A serine at the start of a helix, just past an exposed loop, marks the site a nanobody faces on this STAS domain-containing protein from Acidobacteriota. All structures here are modeled, so read every effect on binding as a prediction.

Target: MILQFTKRQIEPGMTSLEIRGSIHCGPECARLERQVEELIGISETRVILDMAGVTHMDSAAIGSLVRCLVKLKKAGGGLRMACAQPMVDYCLKITKLDKMLPNYGSVGEAAMGFSAAGTAQA

Starting nanobody: QVQLQESGGGLVQAGGSLRLSCAASGITFSHFILAWYRQTPGKQRERIAIIFDGDLSLYVDSVKGRFTISRDDAKNTMYLQMNSLIPEDTAVYYCNLLSARGGKEKNFWGRGTQVTVSS

Structure prediction before any mutation:
Amino acid sequence: MILQFTKRQIEPGMTSLEIRGSIHCGPECARLERQVEELIGISETRVILDMAGVTHMDSAAIGSLVRCLVKLKKAGGGLRMACAQPMVDYCLKITKLDKMLPNYGSVGEAAMGFSAAGTAQA
Amino acid sequence: QVQLQESGGGLVQAGGSLRLSCAASGITFSHFILAWYRQTPGKQRERIAIIFDGDLSLYVDSVKGRFTISRDDAKNTMYLQMNSLIPEDTAVYYCNLLSARGGKEKNFWGRGTQVTVSS
Repeated sequence: MILQFTKRQIEPGMTSLEIRGSIHCGPECARLERQVEELIGISETRVILDMAGVTHMDSAAIGSLVRCLVKLKKAGGGLRMACAQPMVDYCLKITKLDKMLPNYGSVGEAAMGFSAAGTAQA
Repeated sequence: QVQLQESGGGLVQAGGSLRLSCAASGITFSHFILAWYRQTPGKQRERIAIIFDGDLSLYVDSVKGRFTISRDDAKNTMYLQMNSLIPEDTAVYYCNLLSARGGKEKNFWGRGTQVTVSS
């Protein structure tokens, strides 16, 4: 499956990035990181990765998620995930990153409290 | 057959430095997440440093600013530079290589190297 991204603004400063396909290291990771950099460039610094359509993701992609999180935090925002499959959750748990990159049951849940609790703007 | 060889441990006085190495054979580091763990008797292993491909690394607060993890994928070797050592750093240190690809987990551990920091 060819990797596809769809951006949808939830509110000013908050965007969901829908991901469909498989994420392996190399070109897919670079494309994901570029999507996040583009959002930072337009001041959309609270980003929700909608992972419902991710059919496969290997541990190499975890590094790209962490790079995105670090960049978003430096920009005053943050990164959350929604609907990530068990393999992604497992990789985050064994690397002790699961609390830094929480996985929500829906984009709506991931958006709740993001404007108040998940940003460095206080 | 994958083998991890840790080296560089030993006895050092407080304030001193050590450099740990972990060399891999039978596998390449490419696409692996690399980490250093440590363990004291009676406690669970603690991941103290982790490094992804490229230069991204993360540390627990107790070692941040004192320890530096690095990787040399061309040499299949990972390092932990340990500065300003304190007695609380005394532990067995383990290298760890982790990959989860194609529904298969590959999780390799070294045998550990003792680090002892005397006051």

Numbering runs sequentially along each chain, without an antibody scheme. Mutations are always in the nanobody, and each variant is compared with the parent sequence, the best design so far.

## Variant 1

Q: Is I33D+G103T expected to keep, gain or lose binding?

A: Likely to lose a great deal. In the parent, CDR1's I33 rests against target S59, and CDR3's G103 grazes target M87. The variant cannot be placed reliably. Burying a charge or stiffening a glycine turn could be responsible.

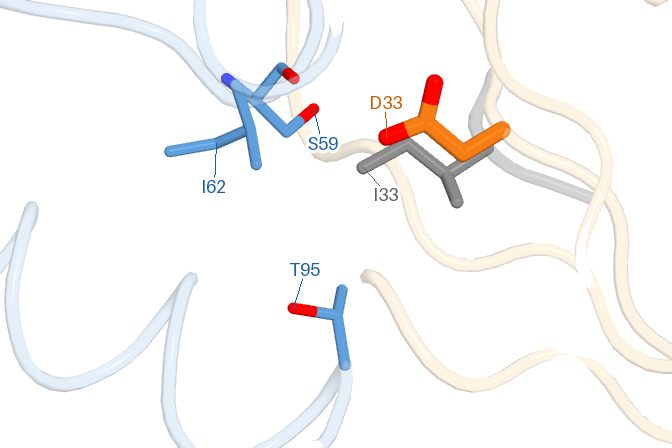
I33D near target S59, I62 and T95, with the old side chain gray, the new one orange and target residues blue. Each close-up shows one of several predicted models, with close polar atoms joined by dashes; the text goes by what most predictions agree on, which may be fewer bonds.

## Variant 2

Q: In which direction does I50L+F52I push predicted binding?

A: Sharply downward. Within CDR2, I50 only brushes target T95, but F52 covers target I62, G63, V66 and L97. No dependable binding arrangement emerges. Isoleucine may fill this hydrophobic patch less well than a flat ring, though I50L could contribute.

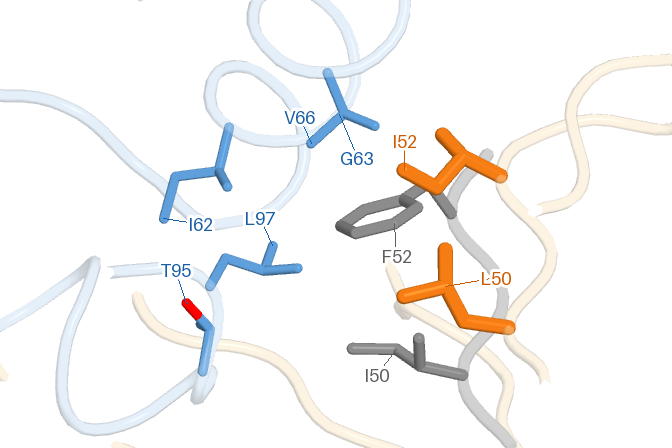
I50L+F52I beside target I62, G63, V66, T95 and L97.

## Variant 3

Q: Any predicted binding benefit from I33V+G102A?

A: None; the pair is a liability. V33 still meets target S59, and A102 adds a backbone hydrogen bond to target H56 where glycine had no stable contact. These contacts do not explain the decline.

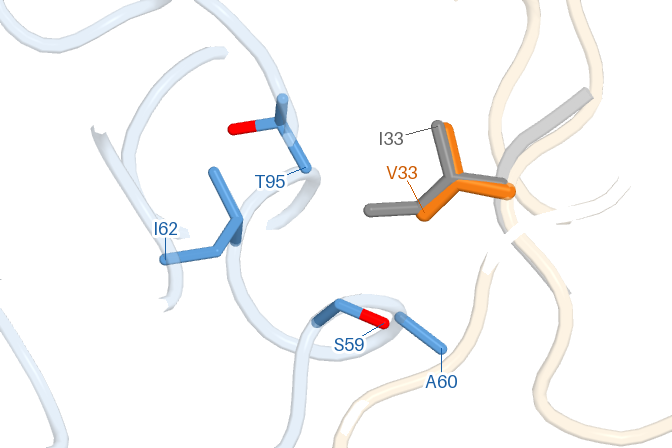
I33V near target S59, A60, I62 and T95.

## Variant 4

Q: How is modeled binding affected by L58F+A100N?

A: Very negatively. The parent's L58 lies against target V66, while the backbone of CDR3's A100 hydrogen-bonds to target S59. The variant's placement is uncertain. Either a bulky ring or a polar amide in largely nonpolar surroundings might disrupt the fit.

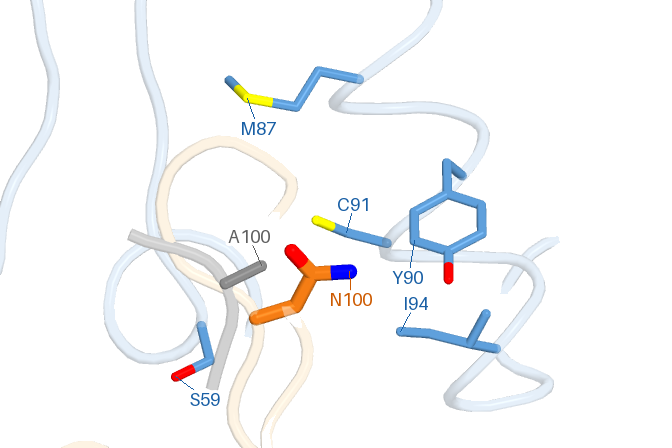
A100N among target S59, M87, Y90, C91 and I94.

## Variant 5

Q: G102E is predicted to impair recognition of the target. True?

A: Not true; recognition stays about steady. Glycine makes no lasting contact, and glutamate only skims target H56 and M87, suggesting room for an acid but little to gain. The starting sequence remains the parent.

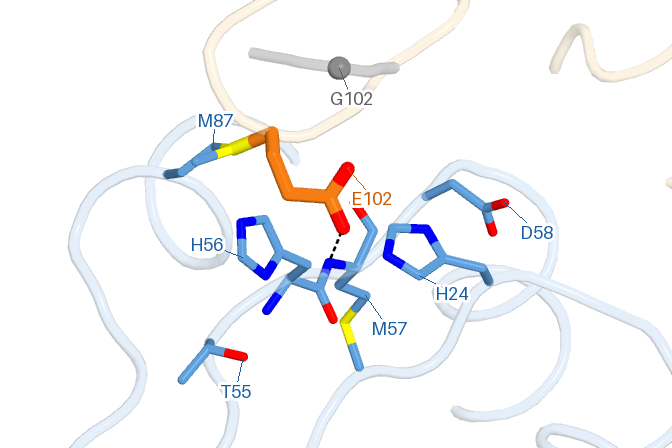
G102E near target H24, H56, M57, D58 and M87.

## Variant 6

Q: Is predicted binding better after D53P+A100R, or not?

A: No, it is worse. CDR2's D53 had a backbone hydrogen bond to target R67; P53 instead touches target A60, as does the nanobody's I33. R100 retains the backbone bonds to target S59 and reaches Y90 and I94. The lost bond may outweigh that packing, but neither mutation is tested alone.

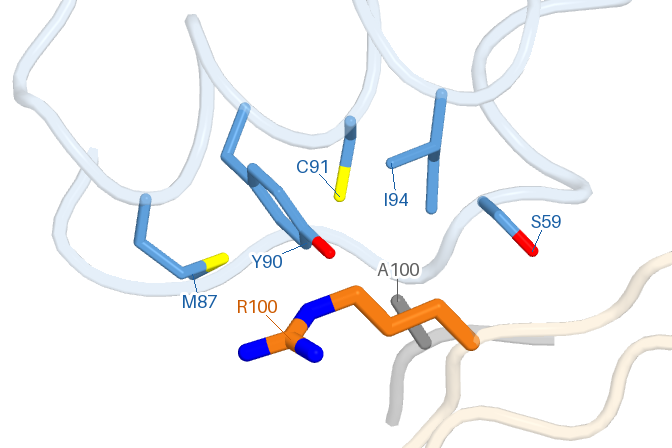
A100R among target S59, M87, Y90, C91 and I94.

## Variant 7

Q: Should we expect L56P to keep, gain or lose binding?

A: It is likely to lose heavily. CDR2's L56 nestles against target V66 and R67, whereas the proline variant finds no convincing placement. Proline probably removes that hydrophobic reach and may distort the loop.

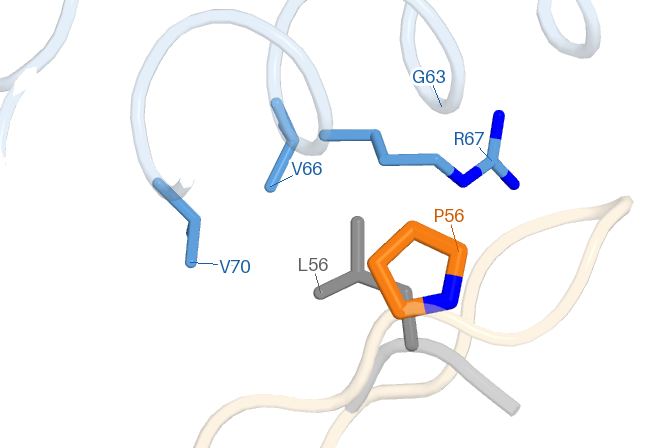
L56P beside target G63, V66, R67 and V70.

## Variant 8

Q: Which way does R101Y+G103V move computed binding?

A: Downward. In CDR3, Y101 still leans on target D58 but cannot form arginine's salt bridge, and V103 loses glycine's faint touch on target M87. A backbone bond to target S59 disappears from A100 and appears at H31, while E105 gains target I94. The loop seems to settle less favorably, through either mutation or both.

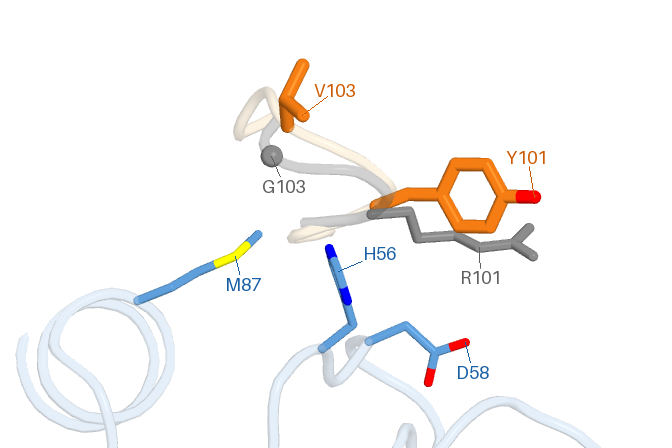
R101Y+G103V near target H56, D58 and M87.

## Variant 9

Q: Does R101D+E105H bring any binding benefit?

A: Yes, a predicted benefit. D101 trades the salt bridge with target D58 for a hydrogen bond to target H56. H105, also in CDR3, preserves glutamate's hydrogen bond and packing with target Y90 and adds I94, plausibly because its ring suits a nonpolar surface.

The nanobody's G102 now pairs backbone to backbone with target M57, and its H31 makes a backbone bond to target S59. The salt bridge thus appears dispensable. Both mutations enter the parent sequence, with the credit undivided.

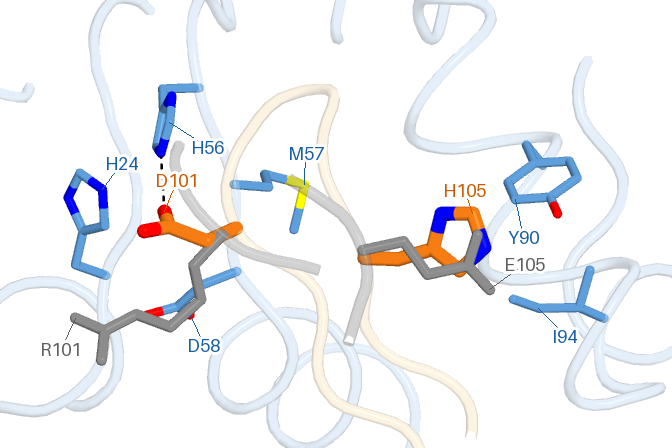
R101D+E105H with target H56, M57, D58, Y90 and I94.

## Variant 10

Q: How does modeled binding respond to S99K?

A: Positively. Serine and lysine at this CDR3 position both barely reach target S59, so direct contacts leave the gain unexplained. S99K is carried forward.

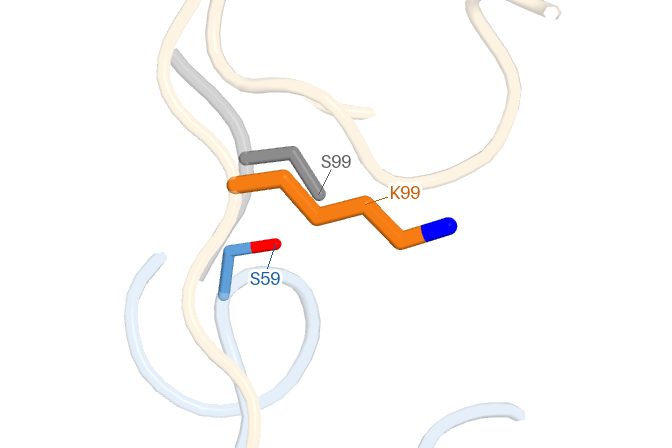
S99K near target S59.

## Variant 11

Q: True or false: G102D would impair predicted recognition?

A: False; it holds roughly steady. D102 keeps the backbone pairing with target M57, adds hydrogen bonds to that backbone and to target H24, and packs against target H56 in place of glycine's backbone bond. Neighboring D101, however, loses its bond to target H56 and rests on D58. Gains and losses may cancel, and G102 stays.

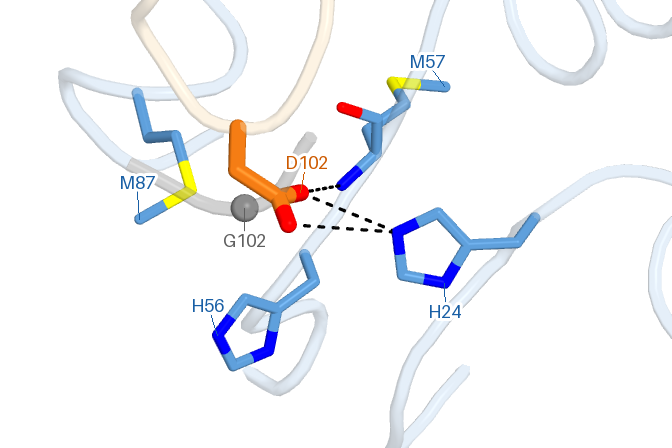
G102D with target H24, H56, M57 and M87.

## Variant 12

Q: Is binding expected to be better after L98Q+G102D, or not?

A: Not better; about unchanged. CDR3's L98 sat against target C91 and I94, while Q98 only grazes I94 and T95. D102 and D101 behave as before, with D101 also bonding to the backbone of target S59. I33 gains target T95, but A100 loses its backbone pairing with target S59, and H105 its packing on target Y90.

Since G102D alone is neutral, L98Q seems tolerated here. Neither is retained.

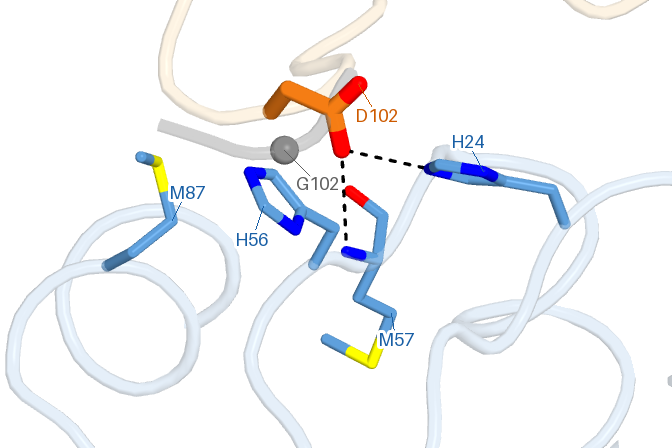
G102D, in the variant with L98Q, near target H24, H56, M57 and M87.

## Variant 13

Q: Would A100V+N107E be expected to keep, gain or lose binding?

A: Likely to gain. V100 maintains the backbone pairing with target S59, adds further backbone bonding there, and packs against target I62 and C91 where alanine met M87. In CDR3, E107 gives up asparagine's light touch on target Y90 and I94, and H105 stops packing on target Y90.

A small branched side chain plausibly fills this hydrophobic spot better, although N107E may also help. Both join the parent sequence.

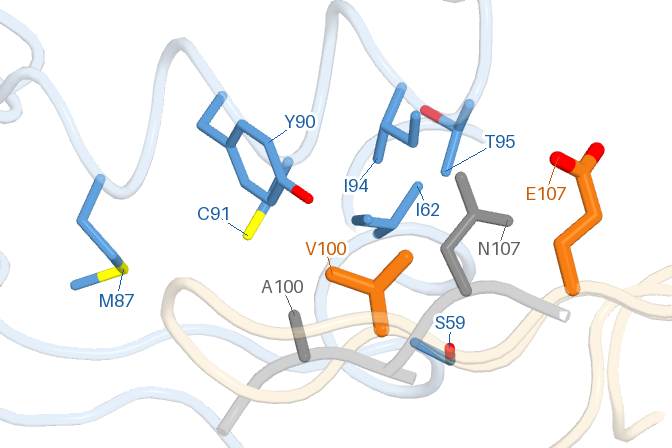
A100V+N107E with target S59, I62, C91, Y90 and I94.

## Variant 14

Q: In which direction does K104R shift predicted binding?

A: Neither; it stays about level. Both basic side chains at this CDR3 position scarcely reach target Y90, so the swap probably changes little. K104 stays.

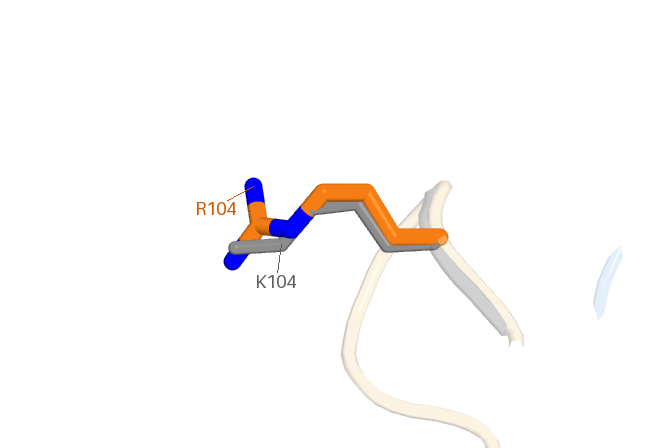
K104R, with no target residue close enough to draw.

## Variant 15

Q: Any computed binding benefit from I33Q+H105K?

A: None; it is a setback. Q33 contacts target T95 in place of isoleucine's S59. K105 still lies on target I94 but lacks histidine's hydrogen bond to target Y90. Either loss could matter, and the parent stands.

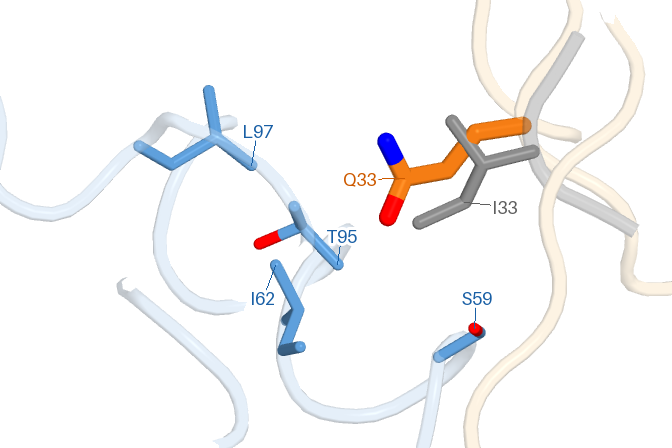
I33Q near target S59, I62, T95 and L97.

## What the target wants

The best design is variant 13, carrying S99K+A100V+R101D+E105H+N107E. It has a confidently modeled interface and is predicted to bind far better than the start.

Final nanobody: QVQLQESGGGLVQAGGSLRLSCAASGITFSHFILAWYRQTPGKQRERIAIIFDGDLSLYVDSVKGRFTISRDDAKNTMYLQMNSLIPEDTAVYYCNLLKVDGGKHKEFWGRGTQVTVSS

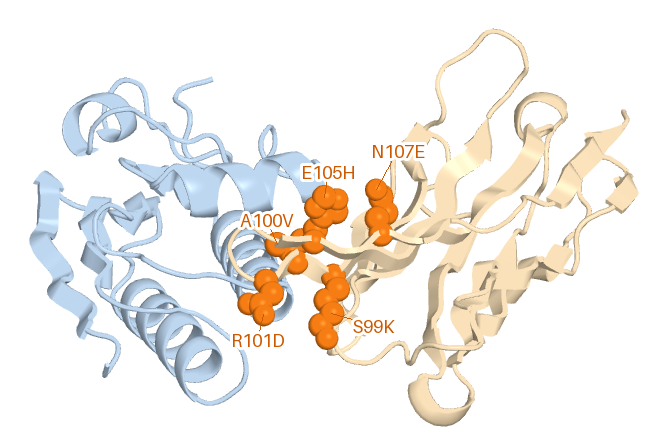
The final complex, with the target pale blue, the nanobody pale orange and side chains that differ from the start as orange spheres.

The predictions favor hydrophobic CDR2 side chains on the target helix around V66: aromatic F52, with L56 and L58 alongside. Polar anchors come from D53's backbone bond to target R67 and framework R47's bonds to the backbone of target T95 and K96.

In CDR3, they favor backbone pairing with target S59 and M57, small hydrophobic V100 against target I62 and C91, D101 bonding to target H56 despite the like charge of nearby D58, and H105 bonding to target Y90 while covering I94. K99 helps for unclear reasons, and positions 98, 102 and 104 show some tolerance.

The clearest thing to avoid is proline at nanobody position 56. Replacing I33, F52, D53, L58 or G103, or putting asparagine or arginine at 100, also looks risky, though that evidence comes only from paired mutations.